User: The target is a PqqD family protein from a hydrothermal vent metagenome: MKDDTCMPMQKQGMISQLVDGEVLILNNQGAEVHQLNEVASLIWSYCDGAHSIDSIALLLLEKYAVSEMQAAKDTAQTVSQFKEKGLLESVDR

The starting minibinder is: SEKILSFFAKMIYYYVMNDDDDEEARKELEKELDELAEEYPGAKEAYNAILDMIEELLEEADEEESKEEVIRKALKLMYKKYKKIRKQ

Co-folded model of the target and the binder:
């Protein structure tokens, strides 16, 4: 089930490693490497199929001193980038 | 700046998963290393150090440790070193 209001979920079968608050993701048997900065890594950790984009944005407010508008914008943009990079499970049915 | 990180992550995956068993992939890594070394002095020294680290991790791995876990260990060690270099 796919749309912008869906609960984003990490694609299975990738290798990822958290190092000092930043995540490295190896996709397609190591042919693709993605490095996530600290904020993107936190958003990524909530992409478990159980948090909406809005819920993730609220969680950012609890950890970072950013405005509600900035948190919402950053979360939506980051999740969109994950989707464009093929890092999220496809939920279209 | 992400070129060097991406390169070494691909290198780690290749050497752990493929056992240096794909000559074409190896040649492509080495060509990319040559290009990287033009922009980043010390890239070849880092490559050799990471290769030594991978070999040691593989030698120390027991029979039940998965190749994925070896990759995770190598990535952690490589990325910590990368972050120290980037901050200086």
């Amino acid at each position: 089930m796919k749309d912008d209001t869906c609960m984003p979920m990490q694609k299975q079968g990738m290798i990822s490693q958290l190092v000092d608050g930043e995540v490295l993701i190896l996709n397609n048997q190591g042919a693709e490497v993605h490095q996530l900065n600290e904020v993107a890594s936190l958003i990524w950790s909530y992409c478990d199929g159980a948090h909406s984009i809005d819920s993730i944005a609220l969680l950012l407010l609890e950890k970072y001193a950013v405005s509600e508008m900035q948190a919402a914008k950053d979360t939506a943009q980051t999740v969109s980038q994950f989707k464009e990079k093929g890092l999220l499970e496809s939920v279209d049915r | 700046s992400e070129k060097i990180l991406s390169f070494f992550a691909k290198m780690i995956y290749y050497y752990v998963m493929n056992d240096d068993d794909d000559e074409e992939a190896r040649k492509e890594l080495e060509k990319e290393l040559d290009e990287l070394a033009e922009e980043y002095p010390g890239a070849k020294e880092a490559y050799n150090a990471i290769l030594d680290m991978i070999e040691e991790l593989l030698e120390e791995a027991d029979e039940e440790e998965s190749k994925e876990e070896v990759i995770r260990k190598a990535l952690k060690l490589m990325y910590k070193k990368y972050k120290k270099i980037r901050k200086q």

Where do they meet?

Model: The structures and binding changes here all come from prediction, not lab work. The site spans target strand residues I15, S16, Q17, V19, E22, L24, L26, V33 and Q35, plus loop residues D20 and N28 to E32. Binder helices 1 and 4 cover it. Each step makes swaps in the parent sequence, the best binder so far.

User: Is L5→T, Y13→L, M78→V an improvement over the start?

Model: No, it's predicted to be a large step backward. L5 rests on target L24 and Q35, and Y13 spans target I15, L26, Q29 and G30. Their smaller replacements only graze the surface, which may explain the loss. Position 78 makes no lasting contact either way.

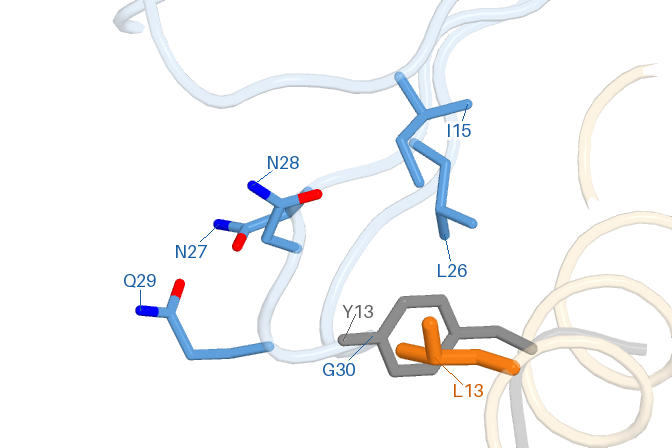
Y13→L near target I15, L26 and Q29, with the old side chain gray, the new one orange and the target blue. Only one of the repeated predictions is pictured each time, with dashes for its possible hydrogen bonds; the description keeps to bonds found in a majority of the models.

User: Tell me whether E2→K, S6→N, K83→R affects binding.

Model: It doesn't appear to in the prediction. N6 hydrogen-bonds to the target V33 backbone, R83 forms salt bridges with target D20 and E22, and K2 brushes target Q35. Binder L5 and L75 lose some packing, perhaps offsetting those gains.

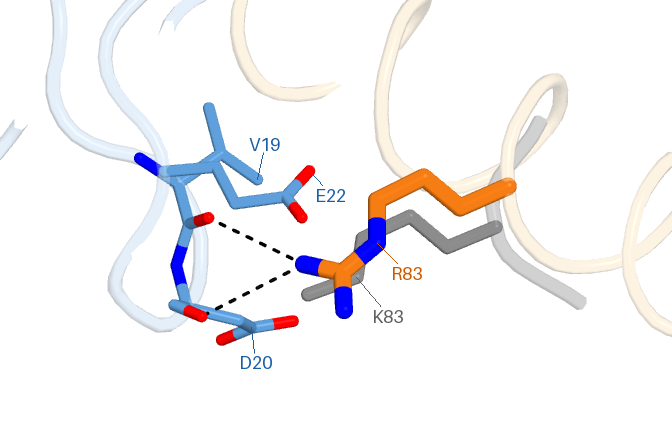
K83→R beside target D20 and E22.

User: What is the expected effect of E68→M, L75→V, K83→R?

Model: It's expected to diminish binding greatly. No reliable bound arrangement emerges, so the new contacts are unknown. R83 is tolerated in the previous step, so suspicion falls on replacing E68, which lies against target I15, or L75, which covers target Q17 and L26.

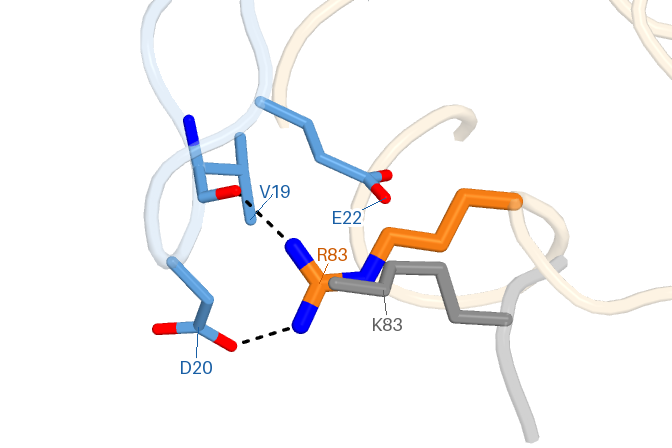
K83→R with target V19, D20 and E22.

User: If the parent sequence acquires E2→K and A9→L, which way does binding move?

Model: Probably nowhere; the prediction stays flat. L9 touches target V33 just as alanine does, so its bulk finds no new partner. K2 only skims target Q35.

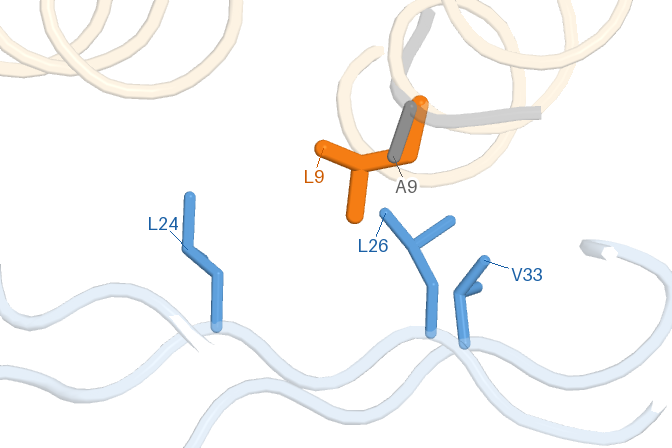
A9→L near target L24, L26 and V33.

User: Is L5→M, K10→L, K80→L an improvement?

Model: No, predicted binding falls. L10 gains packing on target A31 and V33, and L80 keeps contact with target V19. But M5 lacks leucine's contact with target L24, and binder Y79 loses both its packing and its hydrogen bond to target Q35, possibly the greater cost.

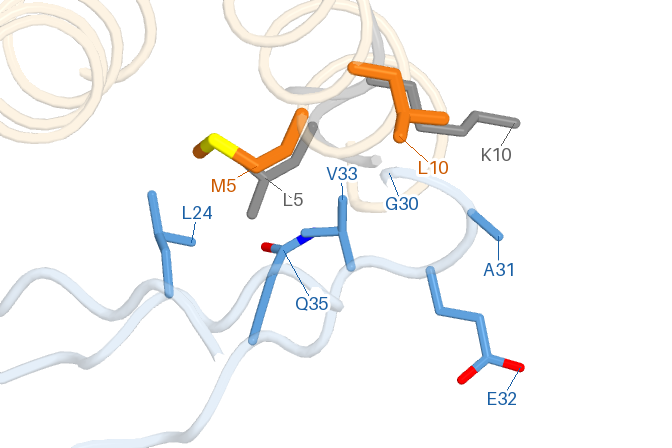
K10→L and L5→M near target L24, A31, V33 and Q35.

User: Do A9→G and K76→T affect binding?

Model: They seem to: predicted binding improves, and this becomes the parent sequence. Threonine keeps lysine's packing on target V19 and hydrogen-bonds to target Q17. G9 makes little contact, but removing its methyl may let helix 1 settle differently, as binder S6 now bonds to the target V33 backbone. Some packing is lost elsewhere, and neither swap can be credited alone.

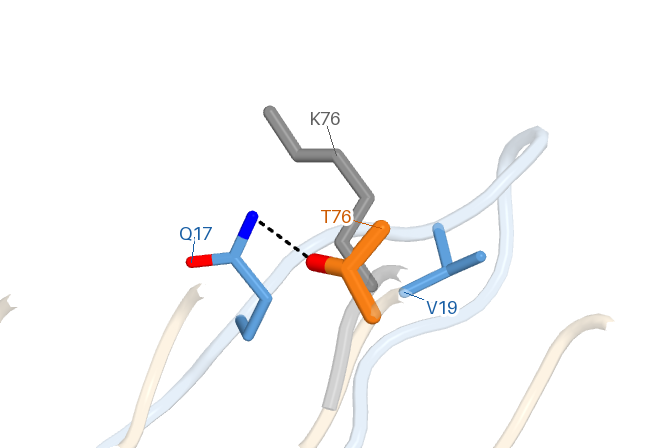
K76→T beside target Q17 and V19.

User: What should I expect from M78→Q and K80→V?

Model: Expect much weaker binding. Methionine's light touch on target L24 disappears, and valine hardly reaches target V19, where lysine's long chain rests. Binder T76 also loses its bond to target Q17, so helix 4 may sit less well.

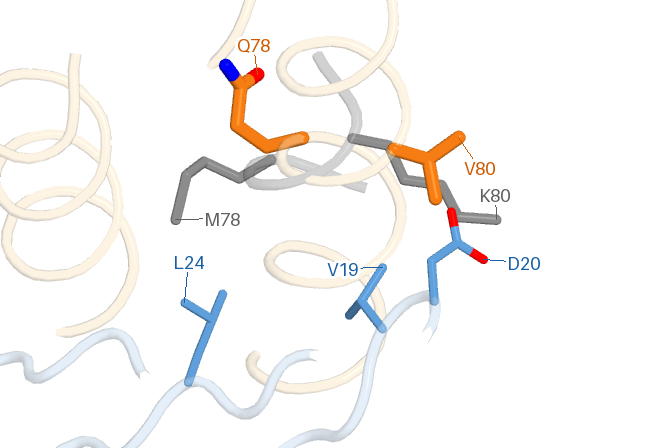
K80→V and M78→Q near target V19, D20 and L24.

User: Which direction does binding take with K10→R, K80→R, Y82→N?

Model: Most likely neither; it's modelled as level. R10 settles on target A31, R80 leaves target V19, and N82 grazes target Q35. Binder Y79 gains packing on target D20 and E22, perhaps balancing the lost hydrogen bonds from binder S6 and T76.

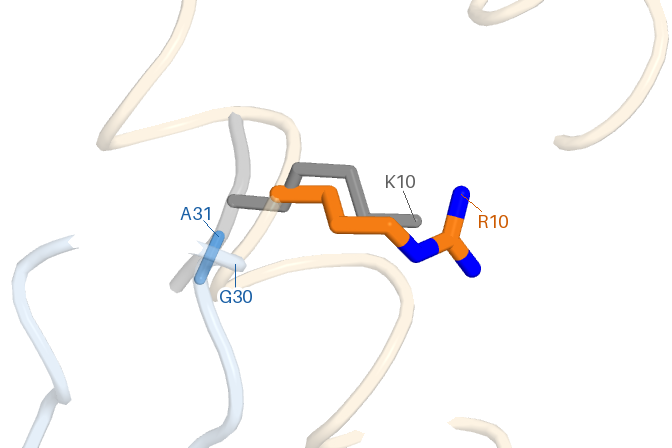
K10→R beside target G30 and A31.

User: Does E68→Y with I71→Y improve on the parent sequence?

Model: No, it's a large predicted setback. Both tyrosines still touch target I15, but binder Y13 loses target L26 and G30. Despite new contacts elsewhere, the two rings may crowd this end of the interface.

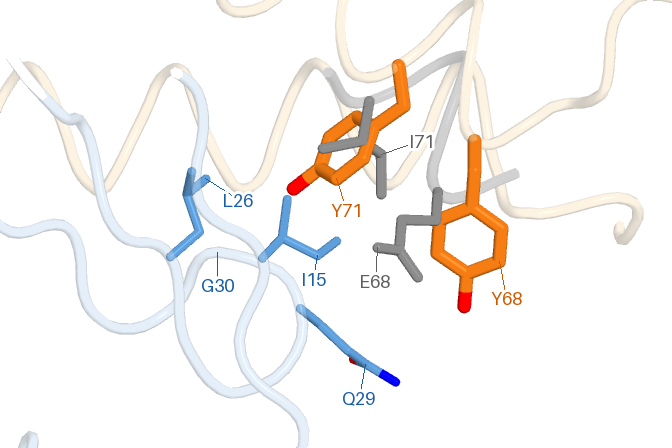
I71→Y and E68→Y near target I15, L26, Q29 and G30.

User: Tell me whether S6→N, Y15→M, D21→M changes binding.

Model: It seems to: modelled binding improves, and all three enter the parent sequence. N6 keeps serine's bond to the target V33 backbone and is long enough to lie against target E32 too. Binder positions 15 and 21 stay clear of the target but could act through the fold. An earlier set containing N6 is neutral, so its share is uncertain.

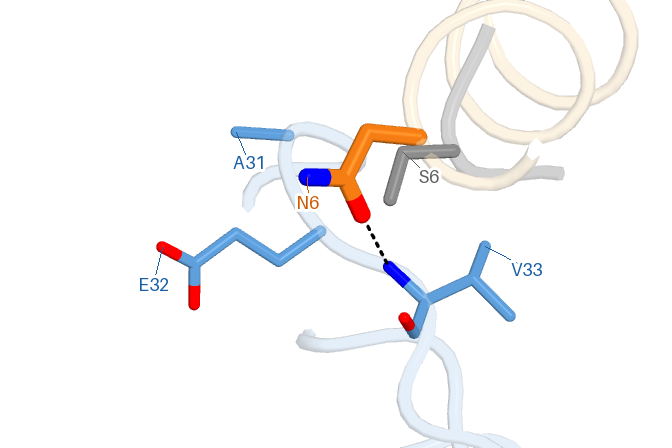
S6→N beside target A31, E32 and V33.

User: What is the expected effect of K10→R, I71→V, I85→V?

Model: It's expected to have essentially none. R10 and V71 keep their predecessors' partners, target A31 and I15 respectively, and position 85 lies off the interface. Binder Y13 loses target L26 at no evident net cost.

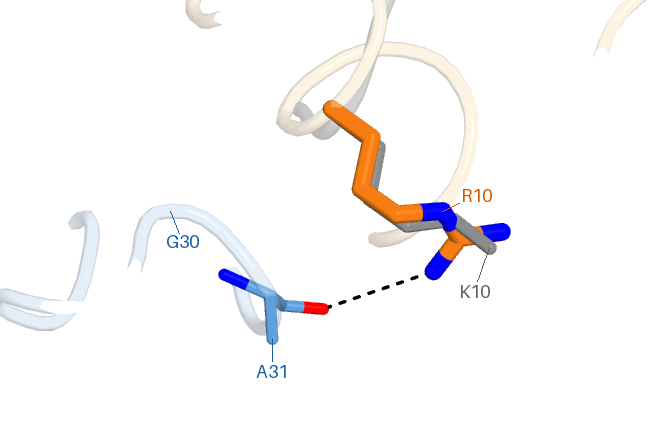
K10→R next to target G30 and A31.

User: Suppose the parent sequence gains S1→E and I71→R. Where does binding go?

Model: Sharply downward, most likely. E1 gives up serine's faint contact with target V33 and H34. R71 still reaches target I15, but a long, charged side chain probably suits that nonpolar neighbor poorly. Binder Y13 also loses target L26, and binder L75 and T76 lose contacts with target Q17.

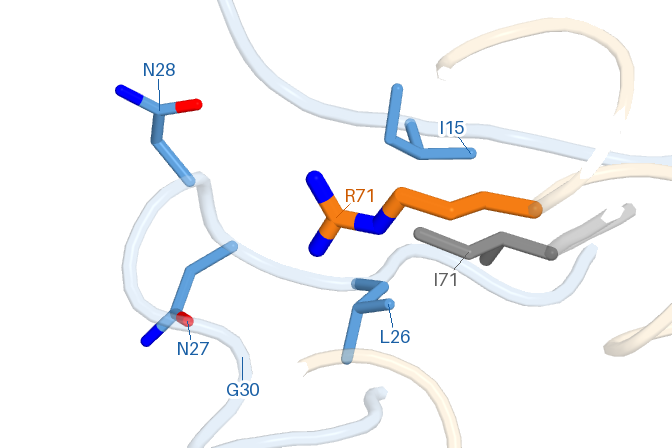
I71→R near target I15, L26 and N28.

User: Is K10→R with R72→Q an improvement?

Model: Yes, a predicted improvement, and both swaps join the parent sequence. R10 stays on target A31, while Q72 keeps arginine's bond to the target S16 backbone and its packing on target Q17, so that role needs no charge. The contacts don't explain the gain. Earlier sets with R10 are neutral, which hints at Q72 without isolating it.

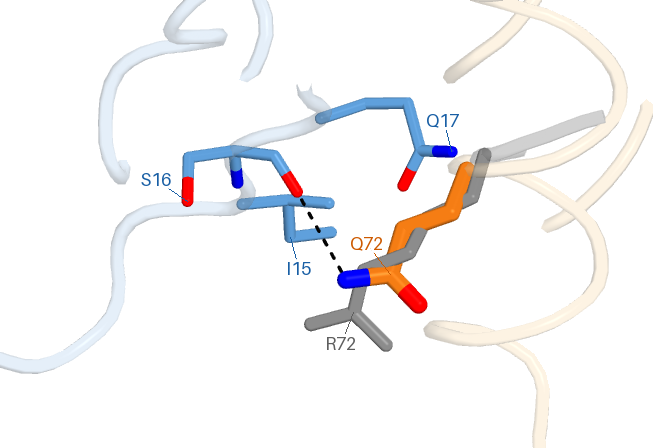
R72→Q beside target I15, S16 and Q17.

User: Do I71→V and I85→V affect binding now?

Model: They seem to: predicted binding weakens. V71 still meets target I15, and V85 has no target partner. Valine's missing carbon may loosen the fit, though the pair is tolerated earlier, when it arrives with K10→R and position 72 is still arginine.

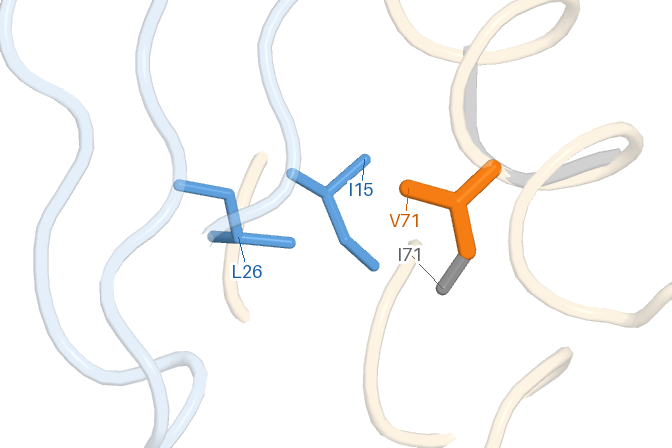
I71→V near target I15 and L26.

User: What do you expect of L33→V with I71→V?

Model: It's expected to diminish binding. Binder position 33, in helix 2, is away from the target, and V71 remains on target I15. The contacts show no clear cause, but a second decline with V71 suggests isoleucine fills this spot better.

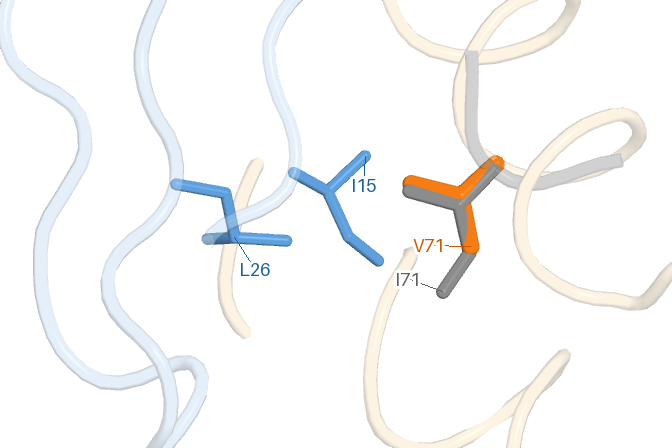
I71→V with target I15 and L26.

User: With I71→V, K81→A, Y82→N, which way would binding move?

Model: Far downward, most likely. V71 keeps target I15, position 81 has no partner, and N82 just brushes target Q35. Binder Y79 loses its hydrogen bond to Q35, which may compound any cost of the valine.

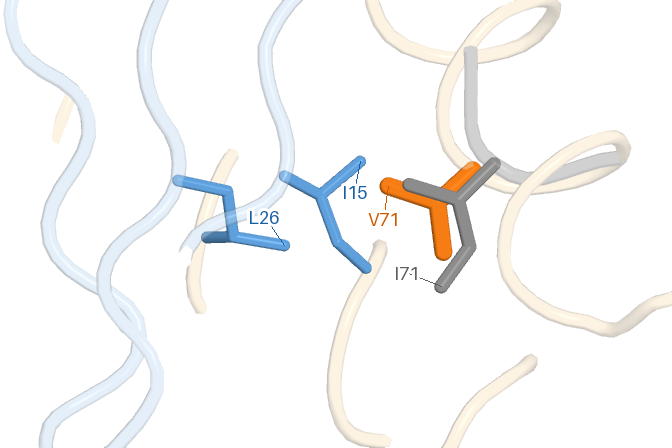
I71→V beside target I15 and L26.

User: Is I54→V, V70→I, Y82→N an improvement?

Model: No, it's a predicted step backward. None of these positions holds the target before or after, yet binder Y79 again loses its bond to target Q35. Y82 may support that bond indirectly, although it survives an earlier, neutral set containing N82.

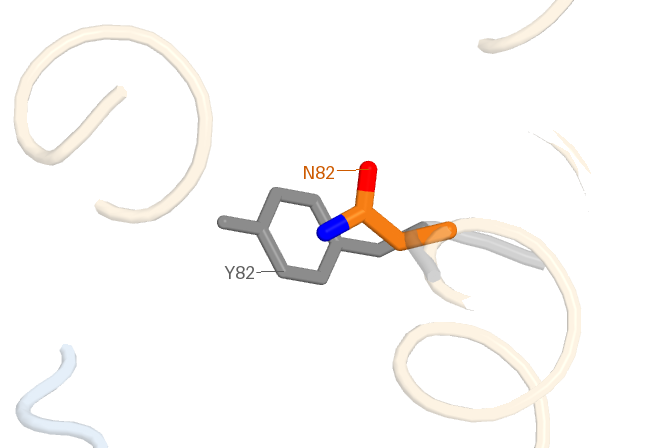
Y82→N, with no target residue close enough to draw.

User: Which design is best overall?

Model: The one carrying S6→N, A9→G, K10→R, Y15→M, D21→M, R72→Q and K76→T. It's predicted to bind far better than the start, with a confidently modelled interface: SEKILNFFGRMIYYMVMNDDMDEEARKELEKELDELAEEYPGAKEAYNAILDMIEELLEEADEEESKEEVIQKALTLMYKKYKKIRKQ

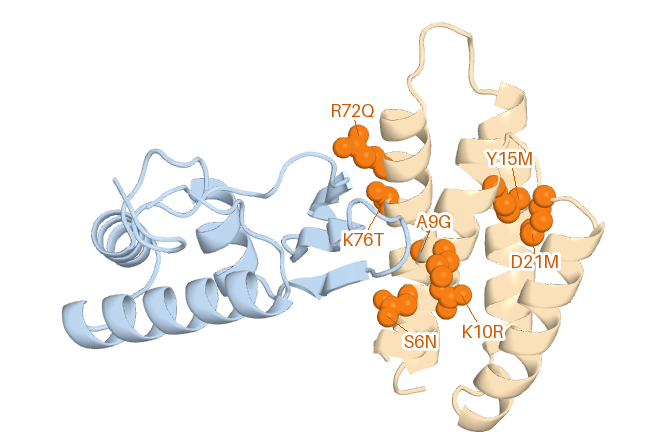
The final complex, with the target pale blue, the binder pale orange and changed side chains as orange spheres.

User: What does this target want from a binder?

Model: The predictions favor nonpolar packing flanked by hydrogen bonds. On binder helix 1, that means leucine at 5 against target V33, asparagine at 6 bonding to the V33 backbone, arginine or lysine at 10 on target A31, and tyrosine at 13 over target L26 and G30. Position 9 needs no bulk.

On helix 4, they favor E68 and I71 against target I15, with neutral polar Q72 and T76 bonding to target S16 and Q17, and L75 resting on Q17. Y79 packs on target V19 and L24 while bonding to target E22 and Q35, and a positive side chain at 83 pairs with target D20.

They disfavor aromatic or charged replacements for I71, shrinking L5, Y13 or L75, and changes that break Y79's bond to target Q35. Valine at 71 is also risky. Since swaps always come in groups, each single-position preference remains an inference.